The target was a glyoxalase/bleomycin resistance protein/dioxygenase superfamily protein from Actinoplanes.

Target sequence: MSVHYEVVVSCFLEAHTPDTVLDTLFWLLGLTDERPWHLGDDTFPYQTFDPDPASRLPGGDLALFQQQKRGFGPHGDIVEWGLHVRVLVPDEGMGEIHEFLELIEPHVSGAGYGGHIREENDATQIDIFHFASGSIQPN

Starting binder, an 88-residue miniprotein: GRIYVNMQVNDYDEENKQKLKKAFRFVFSNNGVDVSDETLDELADLVFEDMEKFIELFEEVFEEYGVDVEVKKAEIKNGVLRMEIKVN

Backbone model:
């Protein structure tokens, strides 16, 4: 059996996040059965953030994605997408996690804690990542 | 705006019931609704017992606070609750 990782992503995406990014998120989250045609054959082949009923994470897998009012602007309310996922990912899927973080990085609203990656059976090491100015920063 | 909730809820048990109540409280609170623990308890039970009644009560709770919502989708499939909610 391969090594598995707990992956947590927690962030807001800017109101002007491109539809291509949102469509990819809808696929990854399991909100649609139709993989976006604009993705290449090897790009995000699986719905990685779709909760897995076989997950053994304490409290299980979770995917929350909602539009949230964040403030007021010249054209009314500023509404952003709040994203929070917690999923168990096999080692062979971790390359896609890094690709996903790169995909959303330019569109993340604000700076700060963006999530973490922890090997399921490793109680002592956790890789925390932060978003700053639309980029991923090492802890 | 839209709210999507997908969460693993393999069985009807106390642990999964408490997870549901926390998730629902989060959704309500983000929309300005201060829901009672008793109502959350009923909602969590209805998810497993009667999804149609769950939807009715869920929408009624929002409506009591003047929040117009429509549950576009609510189902448990393969141990996962999947919800889509539209909030005006």

All structures and effects described here came from prediction rather than measurement, and real binding may differ.

## Round 1: positions 2, 6, 8 and 55

The model suggested that p.Arg2Lys + p.Asn6Leu + p.Gln8Glu + p.Ile55Val left affinity far lower than in the starting design, the first parent. The variant could not be placed reliably on the target. In the parent, the binder's first strand paired with a target strand, and the side chains of its Asn6 and Gln8 hydrogen-bonded to target backbone at Leu29 and along the Asp52–Asp61 loop. Leucine and glutamate lack those side-chain donors, a possible cost, though no edit was tested alone.

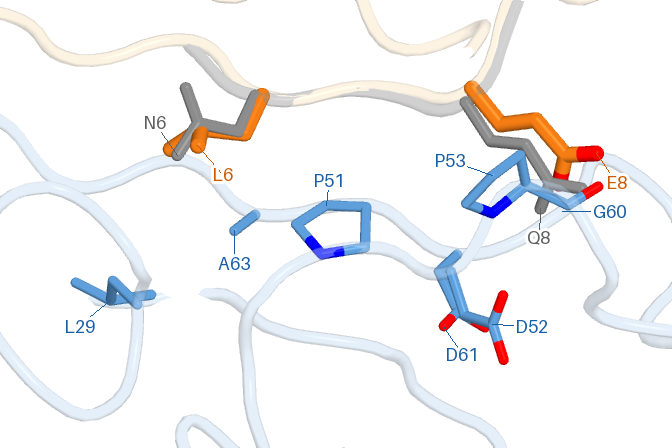
Binder edits p.Gln8Glu and p.Asn6Leu near target Leu29, Pro53 and Asp61, with old side chains in gray, new ones in orange and target residues in blue. Dashes in these pictures mark polar contacts in a single prediction; the text goes by what most predictions agree on, which may be fewer bonds.

## Round 2: positions 2, 5 and 6

p.Arg2Glu + p.Val5Met + p.Asn6Ala: a much worse predicted binder, with no dependable placement. All three edits lay in the pairing strand, where the parent's Arg2 bonded to target Gln67 and its Val5 rested against target Leu64. The set reversed a charge, removed a strand-favoring branched residue and dropped the bond to target Leu29. Their effects could not be separated.

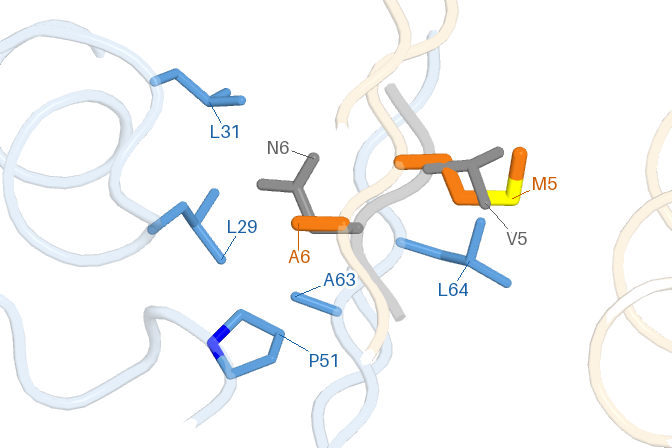
Binder edits p.Asn6Ala and p.Val5Met near target Leu29, Pro51 and Leu64.

## Round 3: position 8

By prediction, p.Gln8Asn made the binder bind worse. Glutamine had hydrogen-bonded to the backbones of target Asp52, Pro53, Ser55 and Asp61. Asparagine, the same amide on a shorter stalk, kept the bonds to Asp52 and Asp61 but lost the others and no longer lay against Pro53. It probably could not reach as much of the loop. Binder Phe26 also shifted from target Leu64 to Gln66.

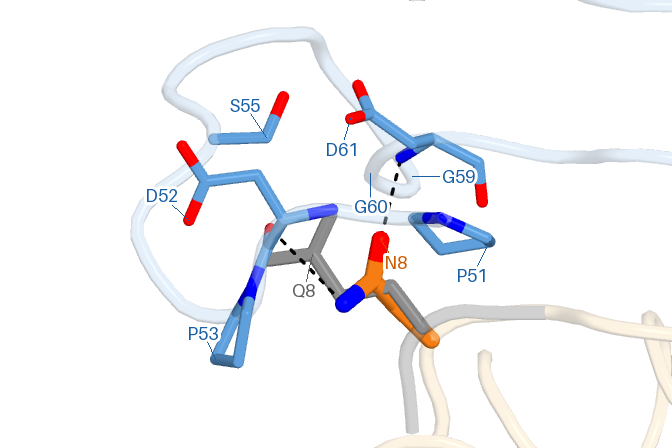
Binder edit p.Gln8Asn beside target Asp52, Pro53, Ser55 and Asp61.

## Round 4: positions 1, 8 and 82

The p.Gly1Asp + p.Gln8Arg + p.Arg82Ala variant was expected to bind far worse, and its position on the target was uncertain. Binder Gly1 had only grazed target Gln67, but Arg82, on the third strand, had formed a salt bridge with target Asp50 that alanine could not replace. Arginine at binder position 8 may also have been too bulky for the loop.

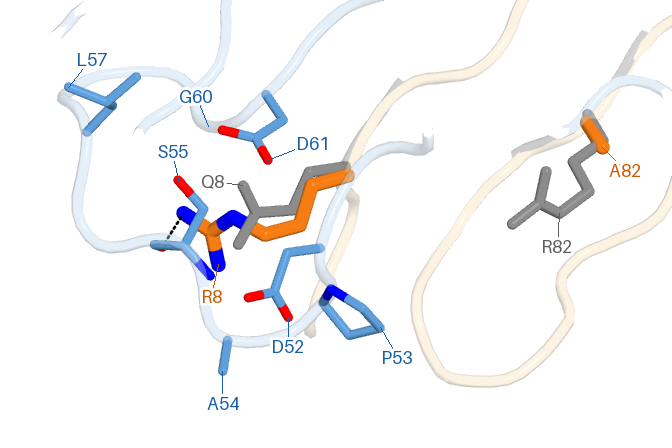
Binder edits p.Gln8Arg and p.Arg82Ala, with target Asp52, Pro53 and Asp61.

## Round 5: positions 6, 8 and 50

The bottom line on p.Asn6Ala + p.Gln8Pro + p.Asp50Asn was greatly improved predicted binding, and this became the parent. Binder Ala6 gave up the bond to target Leu29 but kept its contact with Pro51 and its backbone pairing with Ala63. Binder Pro8 lost all of glutamine's hydrogen bonds and instead nestled against target Pro51, Asp52, Pro53 and Asp61. Binder position 50 stayed clear of the target.

On the first helix, binder Phe26 gained target Leu62 and His84, and Asn30 gained Leu64, while Lys19 lost its bond to Gly59. Close fit may have outweighed the lost hydrogen bonds, but no single edit could be credited. The same p.Asn6Ala had been in round 2's losing set.

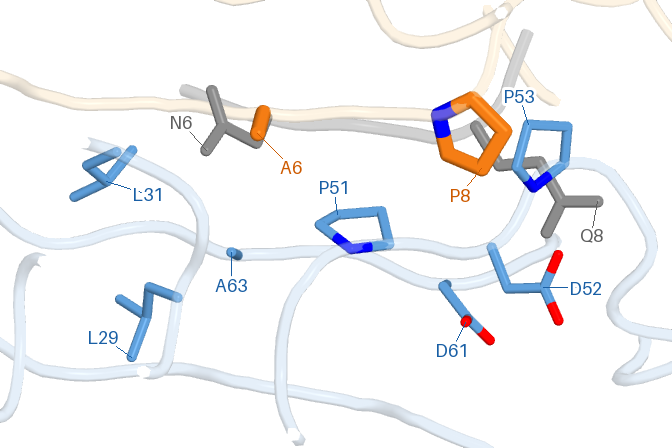
Binder edits p.Gln8Pro and p.Asn6Ala near target Pro51, Pro53, Asp61 and Ala63.

## Round 6: positions 4, 5 and 82

The model suggested that p.Tyr4Arg + p.Val5Tyr + p.Arg82Val left affinity far below the parent's, and it found no convincing complex. Binder Tyr4 had sat among target Phe26, Leu31, Phe65 and Trp81, a hydrophobic patch likely to suit a ring better than a charge. The set also enlarged the residue facing target Leu64 and removed binder Arg82's links to target Gly30 and Asp50.

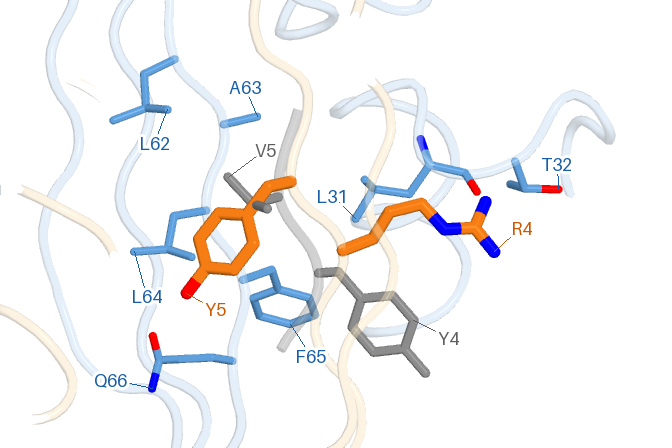
Binder edits p.Tyr4Arg and p.Val5Tyr laid onto the parent's pose, near target Leu31, Leu64 and Phe65.

## Round 7: positions 5, 27 and 82

p.Val5Phe + p.Val27Ile + p.Arg82Phe: a far worse binder in the prediction, with no trustworthy arrangement. Binder Val5 had leaned on target Leu64 and Val27 had brushed it, so enlarging both may have crowded that spot. Phenylalanine at binder position 82 also could not supply arginine's salt bridge.

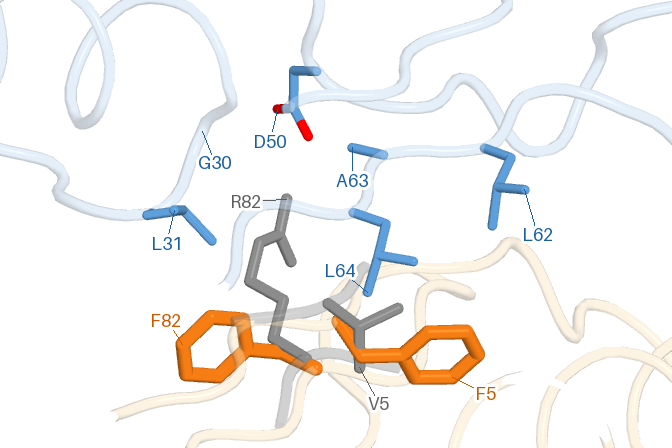
Binder edits p.Val5Phe and p.Arg82Phe near target Gly30, Asp50 and Leu64.

## Round 8: position 23

In the model, p.Ala23Asn made the binder bind better, and it was carried into the parent. Alanine, on the first helix, had scarcely reached target Leu62. Asparagine lay against that leucine and hydrogen-bonded to target Arg86 and the backbone of Asp61. An amide can both donate and accept hydrogen bonds, which probably suited this spot.

Binder Met7 also gained target Leu62 and Lys19 gained Pro58, while Tyr4 lost side-chain contact with Phe65 and Pro8 lost Asp52.

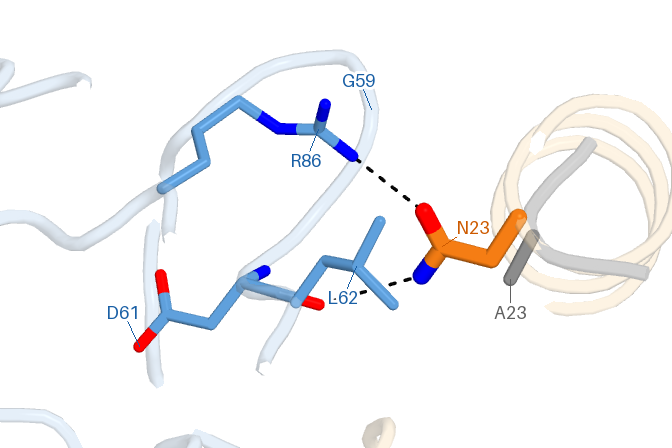
Binder edit p.Ala23Asn beside target Asp61, Leu62 and Arg86.

## Round 9: position 8

The p.Pro8Glu variant was predicted to bind worse. Glutamate restored backbone pairing with target Asp61 and touched Pro53 and Gly60, but lost proline's contact with Pro51. Binder Asn10 let go of target Pro53, and Asn23 switched its backbone partner from Asp61 to Gly59. A negative charge near target Asp52 and Asp61 may have been unwelcome, and the regained pairing did not compensate.

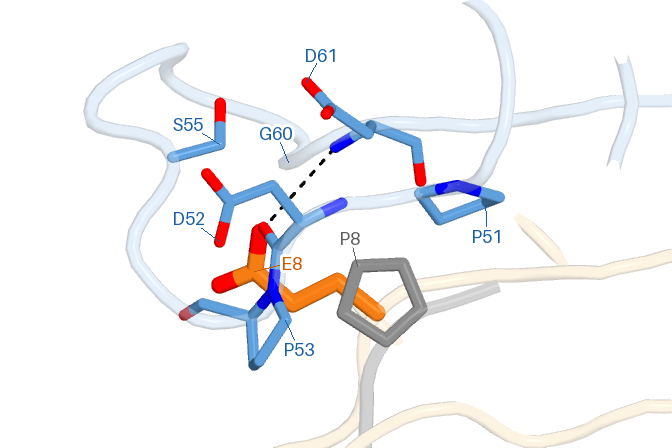
Binder edit p.Pro8Glu among target Pro51, Asp52, Pro53 and Asp61.

## Round 10: positions 2, 6 and 31

For p.Arg2Lys + p.Ala6Tyr + p.Asn31Val, the bottom line was much poorer predicted binding, without a credible docking position. Tyrosine may have been too large for the space binder Ala6 occupied beside target Pro51. Valine could not reproduce binder Asn31's hydrogen bond to target Gln66. The edit at position 2 kept the charge, and its share was unknown.

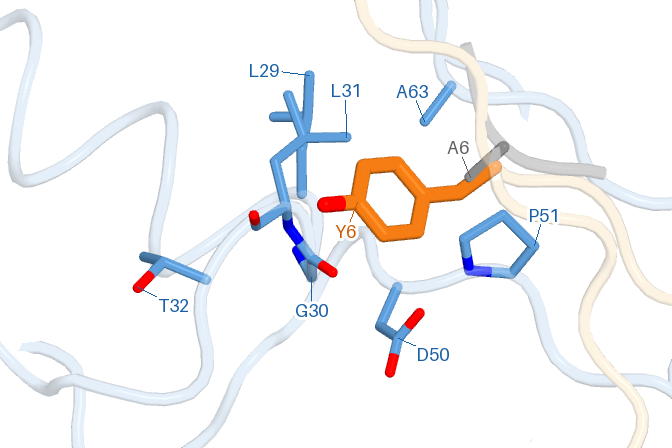
Binder edit p.Ala6Tyr laid onto the parent's pose, near target Leu31, Pro51 and Ala63.

## Round 11: positions 2, 8 and 19

The model suggested that p.Arg2His + p.Pro8Trp + p.Lys19Val left affinity far lower, and it could not settle on a complex. Tryptophan was much bulkier than the proline fitted against the target loop. Binder Lys19 had stretched past target Pro58 and Gly59 to bond with the Ser55 backbone, which valine could not do. Either change might have loosened the hold on this loop.

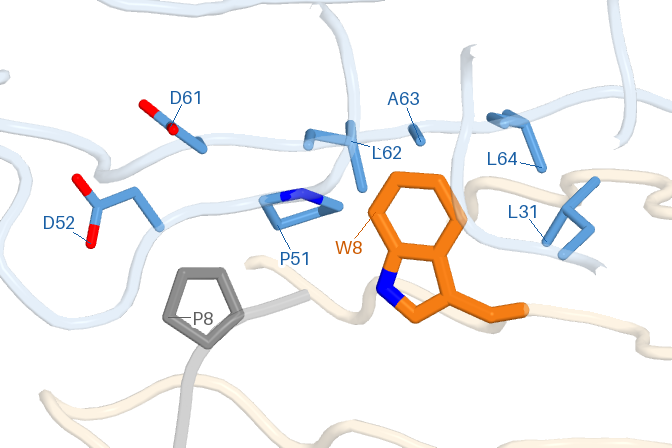
Binder edit p.Pro8Trp laid onto the parent's pose, near target Pro51, Asp52 and Asp61.

## Round 12: positions 6, 23, 78 and 79

p.Ala6Asn + p.Asn23Phe + p.Asn78Lys + p.Gly79Arg: a much worse computed binder, whose placement was unresolved. Phenylalanine lacked the amide that had tied binder position 23 to target Asp61 and Arg86, a plausible cost given round 8. The set also restored the original Asn6 and put long, charged side chains in a binder loop that had only skimmed target Pro53.

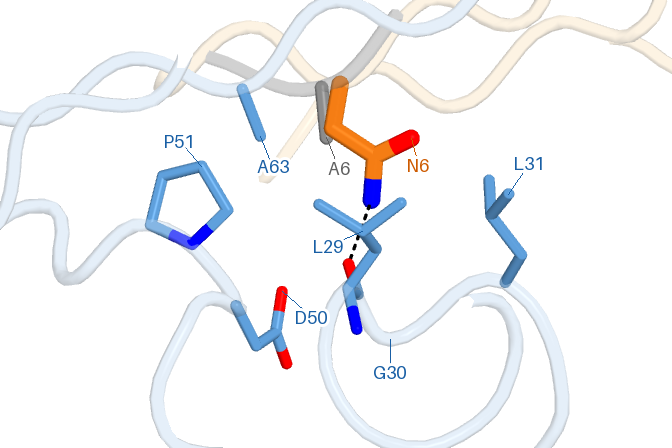
Binder edit p.Ala6Asn near target Leu29, Pro51 and Ala63.

## Round 13: positions 5, 10, 30 and 80

By prediction, p.Val5Met + p.Asn10Gly + p.Asn30Gln + p.Val80Lys made the binder bind better, giving a new parent. On the first helix, binder Gln30 stayed against target Leu64 and traded asparagine's side-chain bonds to Gln66 and Gln68 for one to His84, while its backbone bonded to Gln68. Binder Lys80 formed a salt bridge with target Asp50, and Arg82 moved from that partner to Asp33.

Binder Met5 touched target Leu64 only lightly, and Gly10 lost the hold on target Pro53, although Val27 now rested on Leu64. The new polar contacts may have outweighed the losses, but none was tested separately.

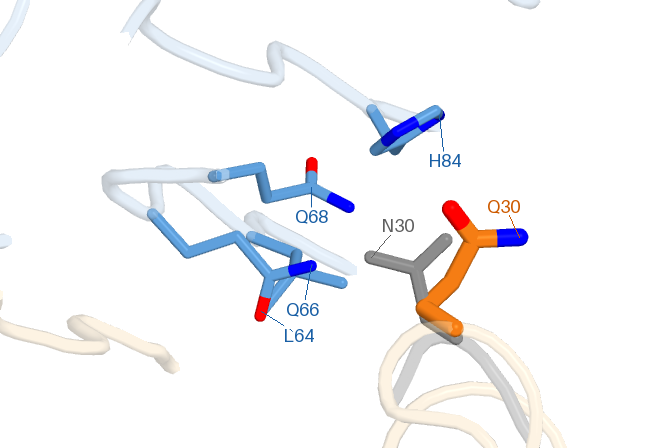
Binder edit p.Asn30Gln beside target Leu64, Gln66, Gln68 and His84.

## Round 14: positions 4, 8 and 80

The p.Tyr4Ser + p.Pro8Arg + p.Lys80Phe variant was expected to bind far worse and had no reliable position on the target. Serine was probably too small to cover target Phe26, Leu31 and Trp81 as tyrosine had. The set also replaced the compact binder Pro8 and removed the charge paired with target Asp50, disturbing separate parts of the interface at once.

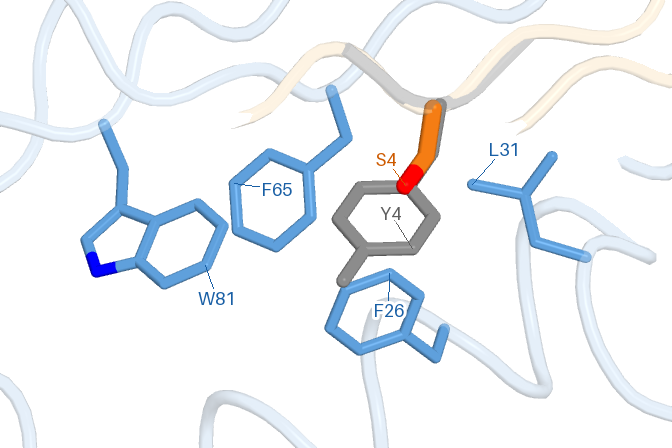
Binder edit p.Tyr4Ser near target Phe26, Leu31, Phe65 and Trp81.

## Round 15: positions 8, 19 and 23

The bottom line on p.Pro8Ser + p.Lys19Ala + p.Asn23Ala was far poorer predicted binding. Binder Ser8 hydrogen-bonded to the backbones of target Asp52 and Asp61 but lost contact with Pro51 and Pro53. Binder Ala19 kept only target Gly59, and Ala23 had no lasting contact. The shorter side chains apparently left too much of the loop unheld, despite serine's new bonds.

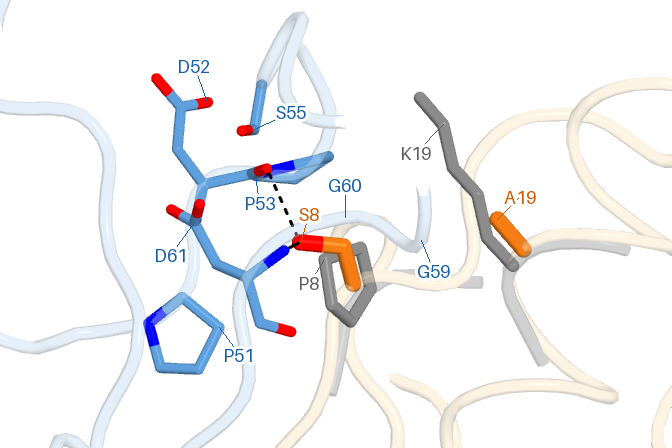
Binder edits p.Pro8Ser and p.Lys19Ala along the target loop, including Pro51, Pro53, Ser55 and Gly59.

## Round 16: positions 3, 5, 80 and 82

The model suggested that p.Ile3Met + p.Met5Leu + p.Lys80Gln + p.Arg82Ala left affinity far lower. Binder Met3 added contact with target Leu64, and Leu5 changed little. Binder Gln80 kept only a hydrogen bond to target Asp50, while Ala82 lost Arg82's contacts from target Gly30 through Asp33. Losing both salt bridges was a likely cause, though binder Gln30 also left target His84 and Lys19 left Pro58.

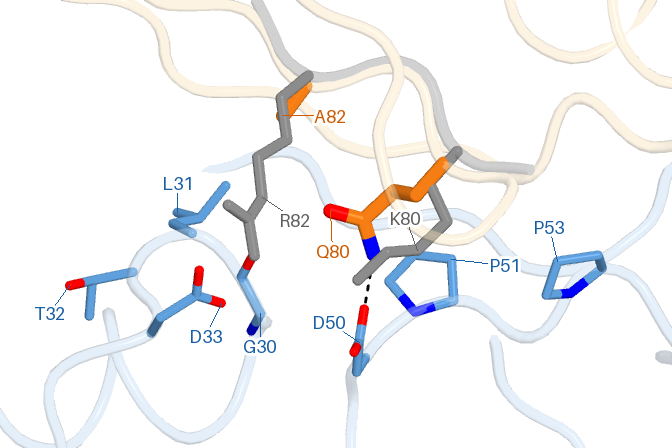
Binder edits p.Lys80Gln and p.Arg82Ala near target Gly30, Asp33 and Asp50.

## Round 17: positions 7, 27 and 79

p.Met7Tyr + p.Val27Phe + p.Gly79Glu: a far worse predicted binder, with no well-defined complex. Binder Met7 and Val27 had rested on target Leu62 and Leu64, where rigid rings may not have fitted. Replacing the glycine near target Pro53 could also have strained the binder's loop.

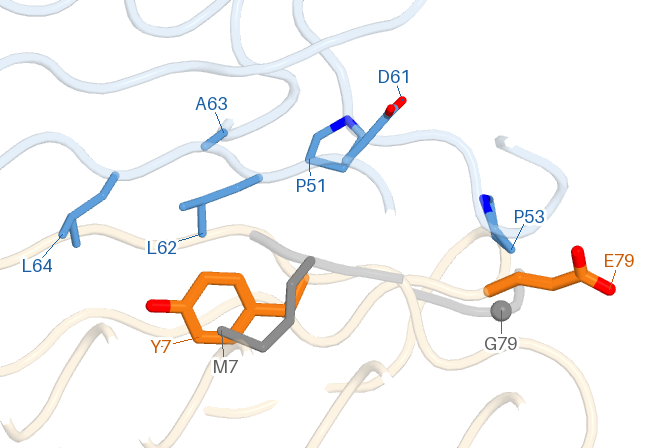
Binder edits p.Met7Tyr and p.Gly79Glu near target Pro53, Leu62 and Leu64.

## The final design

The best design was the round 13 parent, carrying p.Val5Met + p.Asn6Ala + p.Gln8Pro + p.Asn10Gly + p.Ala23Asn + p.Asn30Gln + p.Asp50Asn + p.Val80Lys. It was predicted to bind far better than the start, and its interface was modelled with confidence.

Final sequence: GRIYMAMPVGDYDEENKQKLKKNFRFVFSQNGVDVSDETLDELADLVFENMEKFIELFEEVFEEYGVDVEVKKAEIKNGKLRMEIKVN

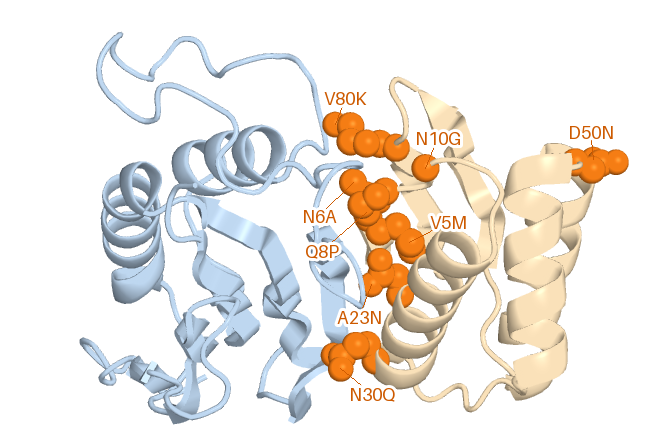
The final complex, with the target in pale blue, the binder in pale orange and side chains that differ from the start as orange spheres.

## What the predictions favored

The predictions favored a binder strand whose positions 2, 4 and 6 paired with the backbones of target Gln67, Phe65 and Ala63. Along it, they favored aromatic Tyr4 against target Phe26, Leu31 and Trp81, small Ala6 beside Pro51, and compact Pro8 against the Pro51–Asp61 loop.

On the binder's helix, the preferred design had long Lys19 reaching that loop and amides at 23, 30 and 31 bonding to target Asp61, Arg86, His84 and Gln66. Asn23 was the only gain shown by a lone edit. Hydrophobic binder Met7, Phe26 and Val27 covered target Leu62 and Leu64, while positive Lys80 and Arg82 met target Asp50 and Asp33.

The predictions argued against glutamate at binder position 8, or shortening glutamine there to asparagine. They also disfavored new aromatic rings at 5 through 8 or 27, replacing Tyr4, and stripping the polar or charged groups from 19, 23, 80 and 82. These latter warnings were less certain, because they came only from combined edits.